# Design review: a three-position core and its tolerant rim on a Clostridium helix-turn-helix protein

The target was an HTH cro/C1-type domain-containing protein from Clostridium; the sequence used may be only one domain of it. Domains of this type commonly bind DNA.

Target sequence: MNDLECSEFCKIIKCMKKTLWLWEFDRIIPHPNSIKKICDNFNVKLEYFDYYYKWYFSDYEKAFLKWKNKNNFSYEECALILNTYASTLSSFVHKKYKPSYEFYMKLKENGIIQN

The binder was a 94-residue helical minibinder.

Starting binder sequence: MPPLSPEARDLIRELARLYSEQPSPAIRSGLRELIEAMAAGGDPNETIEIAGELRRAVEEARIDPSTRFEFRRILFRIMFYLVKLRLRRRRRRR

Modelled complex:
């Protein structure tokens, strides 16, 4: 891609050219807000980049809670299965922080998220 | 019709390699469709939808983690290429 398209893209998205390169070559995982801005500006679906982004902007705690309730697991049991801490899961459900790509992958690999 | 850019040729080459390695008919069909769309240099909007359909096929497939990672990497790069190609088309309309 020539420098003109990169410069115009970076002006629209308000990112540095170095950041665009890191995104393009999958050297860093773009923040979901950046992908949403791209999708909004270019009328592209979030999941065309990665299903993590579609999930991130949904009611993302619902799949986990449905799985937990279906199996009648405690938070401690969920944490054991997911190889994480019960406090992390509680914080996730109560939206104390936004979920990372790594956490999304834990849920997906355990069959909790279906796309 | 302008020749394929070096970036487009590199992306098509990577897609062709993946095509040769896939047993899944849905993934093979999606890869072939995407290669053909990129090689033809047609409407980036149509090519974006073809890439999205391939993304769905990969998401639904039972493939090993390393192959899934390769698809994530190439499809991510292709999406950025196609989105930037849309900017080229916007300028021509004006």

Structures and outcomes alike were computed, not measured: the effect of each mutation was read from how a structure prediction model rated the interface. Whether any of these designs binds in reality is unknown.

The site on the target combined a greasy patch with a charged border. F9, I12, L20, W23, I38, F42 and F49 supplied most of the nonpolar surface. Acidic residues E5, E8, E24, D26 and D50 lay around it, while Y48, Y51, K108 and N115 offered a more polar edge.

The binder met this surface mainly with helices 3 and 4. On helix 4, F80, V83 and L87 faced the greasy patch, and K84, R72, R88 and R91 paired with target acids. On helix 3, I48, E49, R55 and E59 worked along the polar edge. In helix 1, the binder's E7 sat near the target's E24, a pairing of like charges.

Each trial below started from the best design so far, called the incumbent.

## Trial 1: F76→M

F76, on helix 4 of the binder, rested against the target's P30 and F49. The mutation exchanged its aromatic ring for methionine's flexible, unbranched side chain.

Introduce F76→M and what you get is a predicted improvement in binding. The mutation was carried forward. M76 kept its contact with F49 but no longer touched P30. Methionine is still nonpolar, which suits F49, but the contact list does not explain why it did better than phenylalanine.

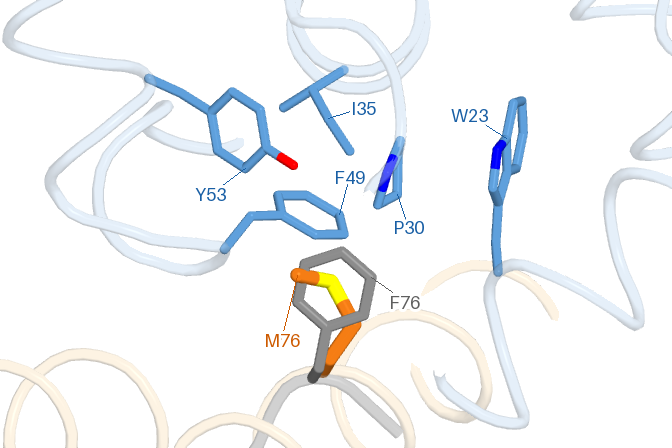
F76→M in close-up, with the old side chain gray, the new one orange, and target residues W23, P30, I35, F49 and Y53 in blue. In every panel, a dashed line is a polar contact in that particular model; the description keeps to bonds found in a majority of the models.

## Trial 2: V83→W

V83, in the middle of helix 4, lay against the target's F9 and F42. The mutation put tryptophan's large double ring in place of a small branched side chain.

The log for V83→W would read: binder predicted to be far looser than the incumbent. V83 was retained. The model gave no trustworthy placement for the altered binder, so there were no new contacts to compare. The likely reason is size: tryptophan was probably too bulky for the space beside F9 and F42.

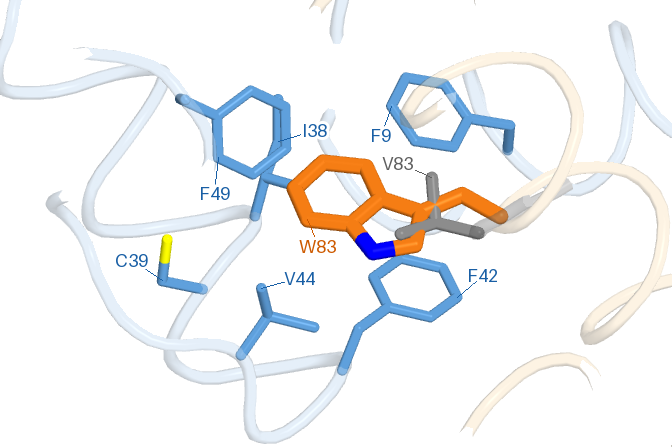
V83→W laid onto the earlier design's pose, with target residues F9, I38, C39, F42, V44 and F49.

## Trial 3: E60→D

E60, on helix 3, had no lasting contact with the target. The mutation kept the negative charge and shortened the side chain.

E60→D and its predicted consequence for complex formation with the target: no real difference. The incumbent stayed in place. D60 made only a marginal contact with N115, and K84 of the binder lost its touch on F9. A conservative change at a position with so little contact probably had little to act on.

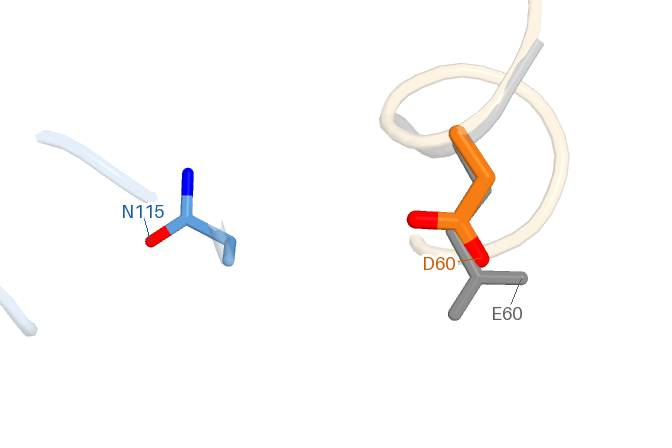
E60→D in close-up, with target residue N115.

## Trial 4: V83→L

This trial returned to V83 and its contacts with F9 and F42. Leucine is nonpolar like valine, but slightly larger.

Introduce V83→L and what you get is a second predicted improvement in binding. L83 was carried forward together with M76. L83 touched the same two phenylalanines. Nearby, K84 moved its contact from F9 to E5, and E7 was no longer listed close to E24. Leucine's extra nonpolar surface probably suited F9 and F42 without the bulk of tryptophan.

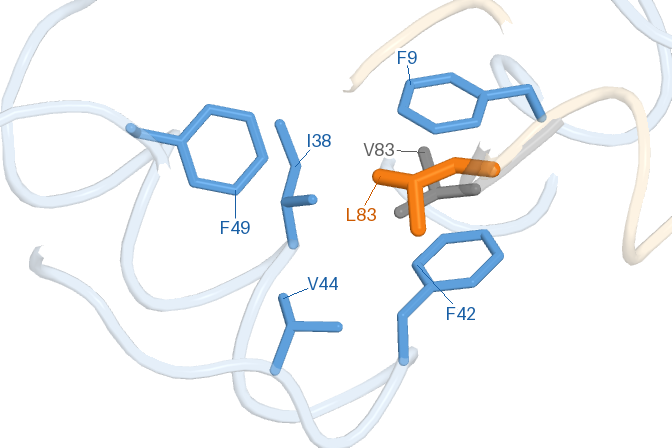
V83→L in close-up, with target residues F9, I38, F42, V44 and F49.

## Trial 5: R86→V

R86, on helix 4, lay against F42, and its side chain hydrogen-bonded to that residue's backbone. Valine could keep a nonpolar contact but not the hydrogen bond.

The entry for R86→V: binder predicted to be about on par with the incumbent, which was kept. V86 still touched F42. Elsewhere, E49 lost its hydrogen bond to Y48, R55 shifted from Y51 to F49, and E59 left Y51 and came near D50, a like charge. The retained contact with F42 may have offset the lost hydrogen bond.

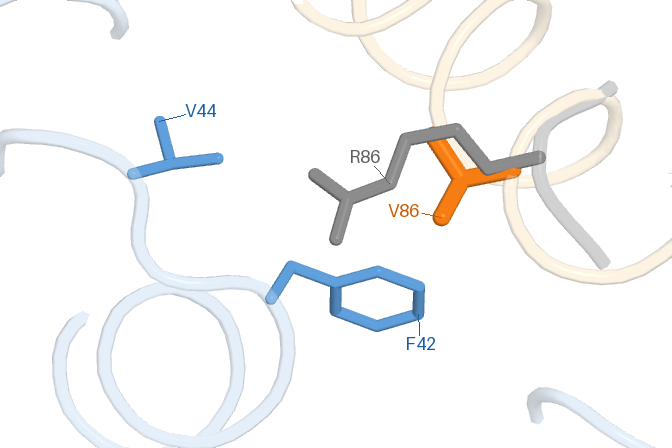
R86→V in close-up, with target residues F42 and V44.

## Trial 6: Y81→H

Y81, on helix 4, had no lasting contact with the target. Histidine made the side chain smaller and more polar.

Y81→H and its predicted consequence for complex formation: close to none. The incumbent was unchanged. H81 also failed to reach the target, and the only recorded shift was E7 returning to the neighborhood of E24. A side chain that does not meet the target has little direct influence on the interface.

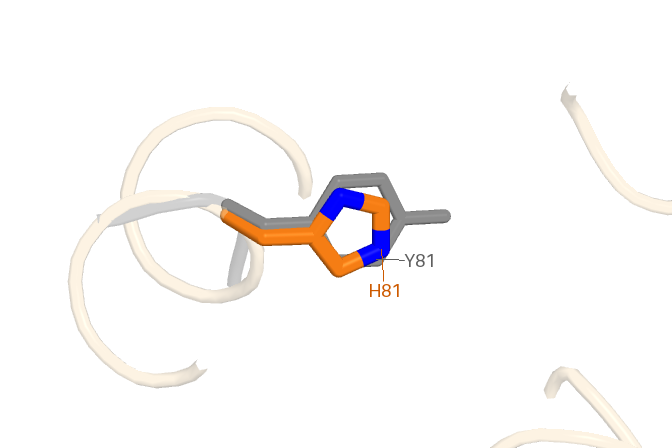
Y81→H in close-up, where no target residue is close enough to be drawn.

## Trial 7: E49→D

E49, on helix 3, both lay against Y48 and hydrogen-bonded to it. Aspartate carries the same charge on a shorter side chain.

Introduce E49→D and what you get is no clear shift in predicted binding. E49 stayed. D49 kept the hydrogen bond to Y48 but lost the broader contact, while E7 gained a hydrogen bond to the backbone of the target's M1. Keeping the polar link to Y48 may have been enough to hold the prediction level.

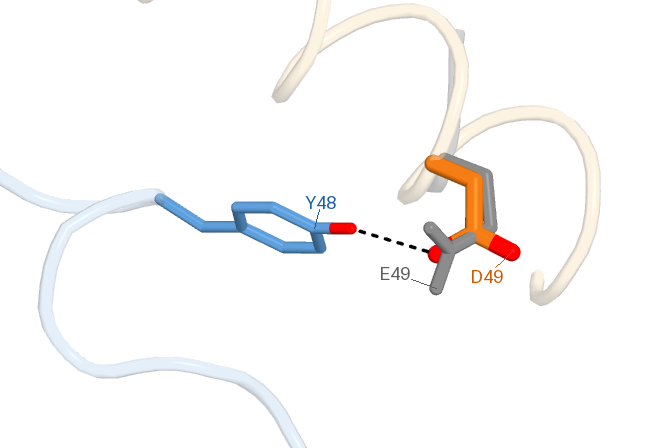
E49→D in close-up, with target residue Y48.

## Trial 8: R88→K

R88, toward the end of helix 4, touched the target's E5 and formed a salt bridge with it. Lysine preserved the positive charge.

The entry for R88→K: binder expected to be roughly level with the incumbent, which was retained. K88 still touched E5, though the salt bridge was no longer listed. E7 again gained a hydrogen bond to the backbone of M1. A positive charge near E5 remained favorable in principle, which may be why little changed.

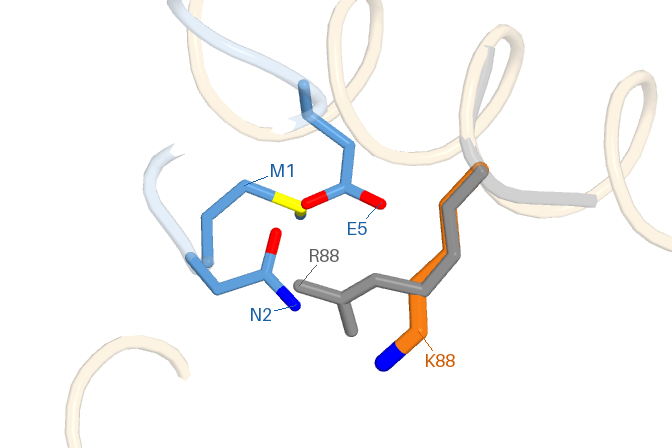
R88→K in close-up, with target residues M1, N2 and E5.

## Trial 9: E59→H

E59, on helix 3, touched Y51 and N115, hydrogen-bonded to N115 and formed a salt bridge with K108. Histidine could not supply the negative charge.

E59→H and its consequence for the modelled complex: no meaningful difference. The incumbent carried on with E59. H59 kept both contacts and the hydrogen bond to N115, but the salt bridge with K108 was gone. The surviving polar contacts probably made up for much of that loss.

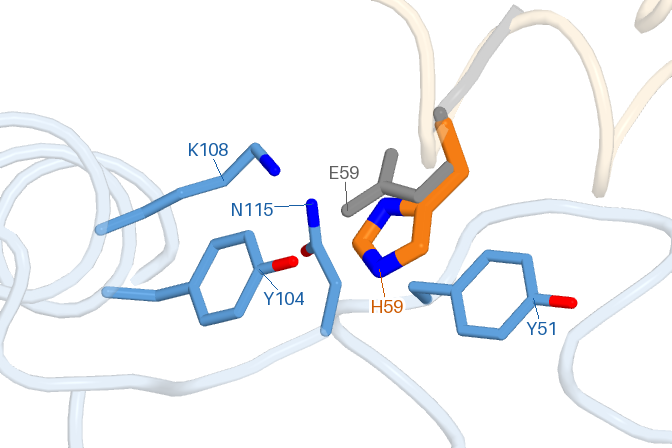
E59→H in close-up, with target residues Y51, Y104, K108 and N115.

## Trial 10: M79→L

M79, on helix 4, lay against Y48 and F49. Leucine offered another nonpolar side chain of similar size, branched and without sulfur.

Introduce M79→L and what you get is predicted binding much like before. M79 was kept. L79 touched the same two aromatic residues, and no contact changed elsewhere. The two side chains are probably similar enough in size and greasiness to serve equally well here.

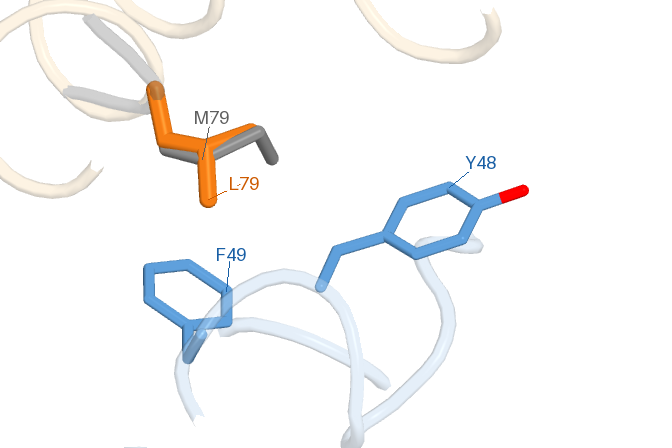
M79→L in close-up, with target residues Y48 and F49.

## Trial 11: R73→Y

R73, on helix 4, lay against the target's D26. Tyrosine removed the positive charge and brought an aromatic ring with a polar hydroxyl.

The entry for R73→Y: binder predicted to be about as tight as the incumbent, which stood. Y73 touched E24 and R27, and its side chain hydrogen-bonded to the backbone of E24. In exchange, R72 lost its salt bridge with D26, R77 its contact with F25, and R86 its contact with F42. R55 moved against D50, while E7 and E59 each came near a like charge. The new contacts may simply have balanced the losses.

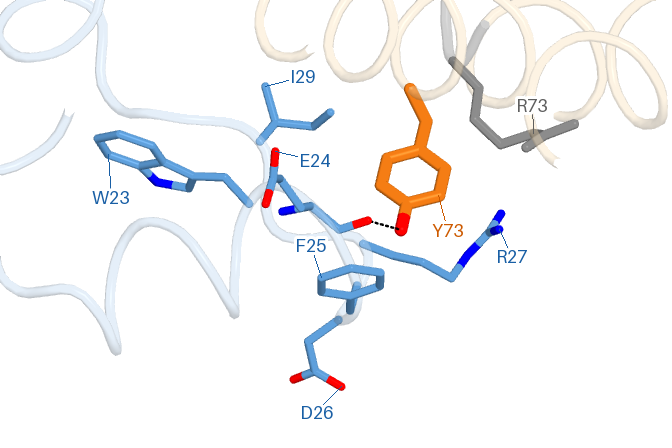
R73→Y in close-up, with target residues W23, E24, F25, D26, R27 and I29.

## Trial 12: R88→H

R88 came up again, with its contact and salt bridge to E5. Histidine is shorter than arginine and often uncharged.

R88→H and its predicted consequence for complex formation: none worth acting on. R88 stayed. H88 touched E5 and hydrogen-bonded to it. L85 gained a contact with M1, and K84 lost one with E5. A polar link to E5 may have stood in for the salt bridge.

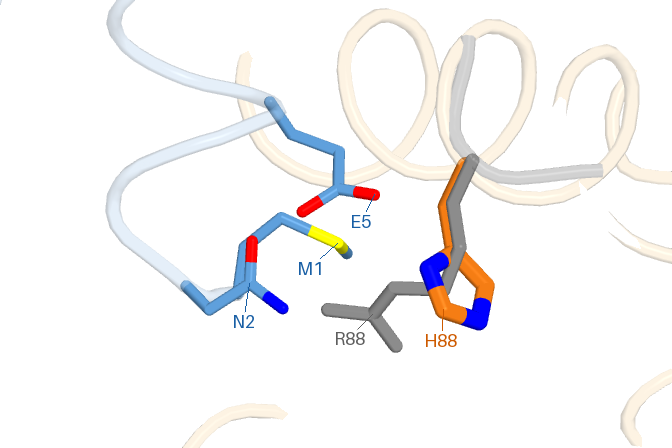
R88→H in close-up, with target residues M1, N2 and E5.

## Trial 13: F80→K

F80, on helix 4, sat deep in the greasy patch, touching F9, L20, W23, E24, I38 and F49. Lysine replaced its ring with a flexible, charged chain.

Introduce F80→K and what you get is a steep decline in predicted binding. F80 was retained. The model found no reliable arrangement for the complex, so no replacement contacts could be described. Placing a positive charge among so many nonpolar residues was probably costly.

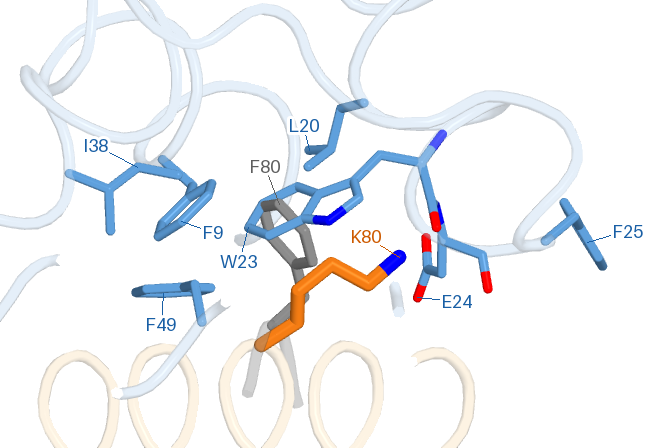
F80→K in close-up, with target residues F9, L20, W23, E24, F25, I38 and F49.

## Trial 14: R90→K

R90, near the end of helix 4, made no lasting contact with the target. Lysine kept its positive charge.

The entry for R90→K: binder predicted to be nearly indistinguishable from the incumbent, which was kept. K90 made no lasting contact either. At a distance, E59 lost its touch on N115. With charge preserved and no direct contact at stake, a small effect is unsurprising.

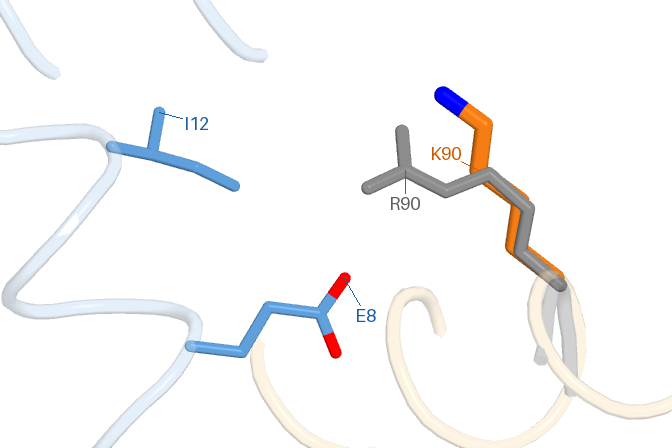
R90→K in close-up, with target residues E8 and I12.

## Trial 15: L87→K

L87, on helix 4, lay against E8, F9, I12 and F42. Lysine introduced a positive charge where the binder had been nonpolar.

L87→K and its predicted consequence for complex formation with the target: a large loss. The incumbent kept L87. K87 touched only I12. R91 lost its salt bridge with E5 and K84 its contact there, while new polar links from R55 to D50 and from E59 to Y104 did not rescue the prediction. Charge was likely a poor match for F9, I12 and F42, even with E8 nearby.

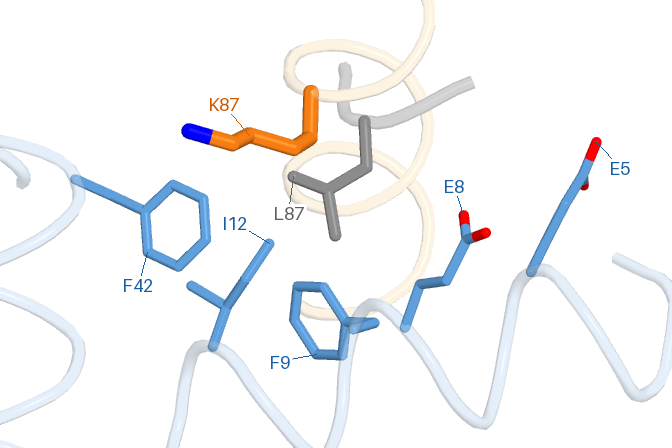
L87→K in close-up, with target residues E5, E8, F9, I12 and F42.

## Trial 16: R56→K

R56, on helix 3, only grazed the target's Y51. Lysine was another long, positively charged side chain.

Introduce R56→K and what you get is no appreciable change in predicted binding. R56 remained. K56 had the same slight contact with Y51, and nothing else shifted. The similar charge and marginal contact probably explain the level result.

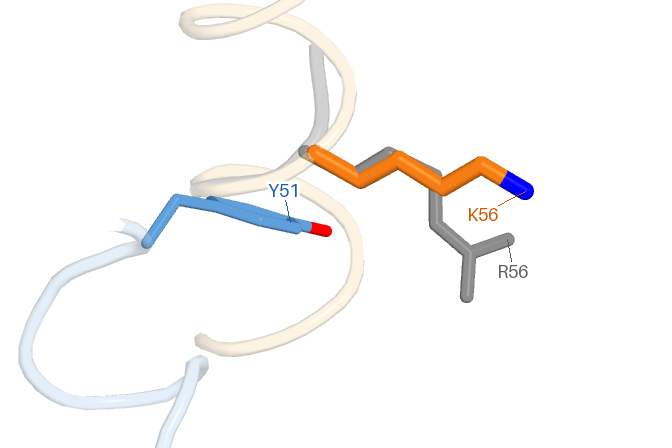
R56→K in close-up, with target residue Y51.

## Trial 17: R88→Y

At R88, with its contact and salt bridge to E5, the mutation now substituted a neutral aromatic side chain.

The entry for R88→Y: binder predicted to be about equal to the incumbent, which was unchanged. Y88 touched M1 as well as E5. L85 also gained contact with M1, while K84 lost its contact with E5. The added contact with M1 may have compensated for the missing salt bridge.

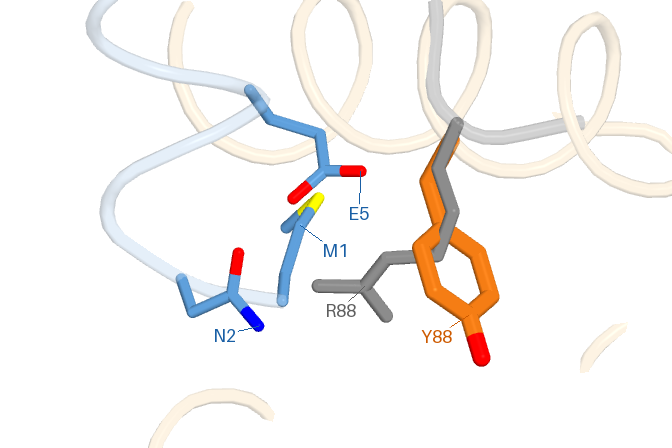
R88→Y in close-up, with target residues M1, N2 and E5.

## Trial 18: K84→S

K84, on helix 4, touched E5 and C6 and formed a salt bridge with E24. Serine is short and uncharged.

K84→S and its predicted consequence for complex formation: a plain loss. K84 was retained. S84 touched M1 instead, and F80 and E7 also gained links there. However, E7 came near E24 again, and L87 lost its contact with I12. Losing the positive charge opposite E24 is the likeliest reason for the decline.

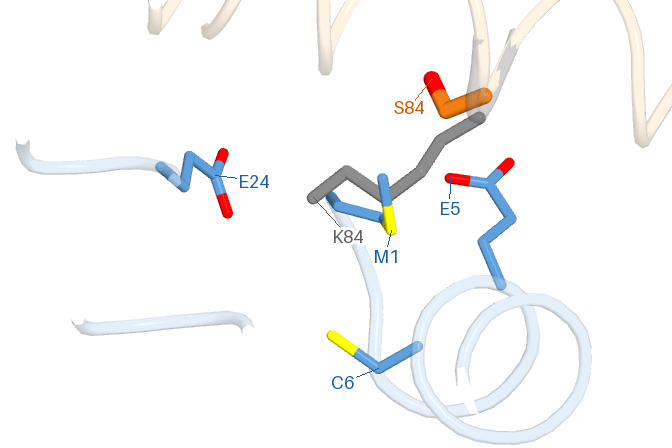
K84→S in close-up, with target residues M1, E5, C6 and E24.

## The resulting design

The best design overall was the incumbent from trial 4, carrying F76→M and V83→L. It was predicted to bind better than the starting design, with a confidently modelled interface.

Best binder sequence: MPPLSPEARDLIRELARLYSEQPSPAIRSGLRELIEAMAAGGDPNETIEIAGELRRAVEEARIDPSTRFEFRRILMRIMFYLLKLRLRRRRRRR

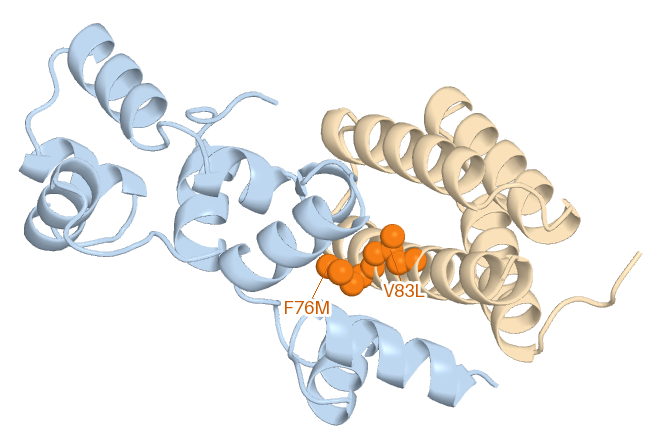
The whole complex, with the target pale blue, the binder pale orange, and the side chains that differ from the start shown as orange spheres.

## What this target wants from a binder

The predictions favor a nonpolar stripe along helix 4, set against the target's F9, I12, I38, F42 and F49. Positions 80 and 87 should stay greasy: lysine was heavily penalized at both. Position 83 favors a nonpolar side chain of moderate size, with leucine ahead of valine and tryptophan far behind. At position 76, methionine was preferred to phenylalanine, for reasons the contacts leave open. Position 79 accepted either methionine or leucine.

Next to this stripe, position 84 favors a positive charge that can pair with E24; short, neutral serine did worse. Not every charged contact mattered as much. Position 88 tolerated lysine, histidine and tyrosine, all of which still touched E5, and position 59 tolerated losing its salt bridge with K108.

The rest of the rim appears forgiving. Mutations at 49, 56, 73 and 86 changed contacts to varying degrees without a clear change in predicted binding, as did those at 60, 81 and 90, where direct contact was slight or absent. Each was tried singly, so their combined effect is unknown. I48, R55, R72 and R91 also touch the target but were never mutated, so their importance remains open.

For the next design, the predictions favor protecting F80, L83, K84 and L87 first, keeping M76, and looking for variation at the rim. They advise against charge within the greasy stripe and against excessive bulk at position 83.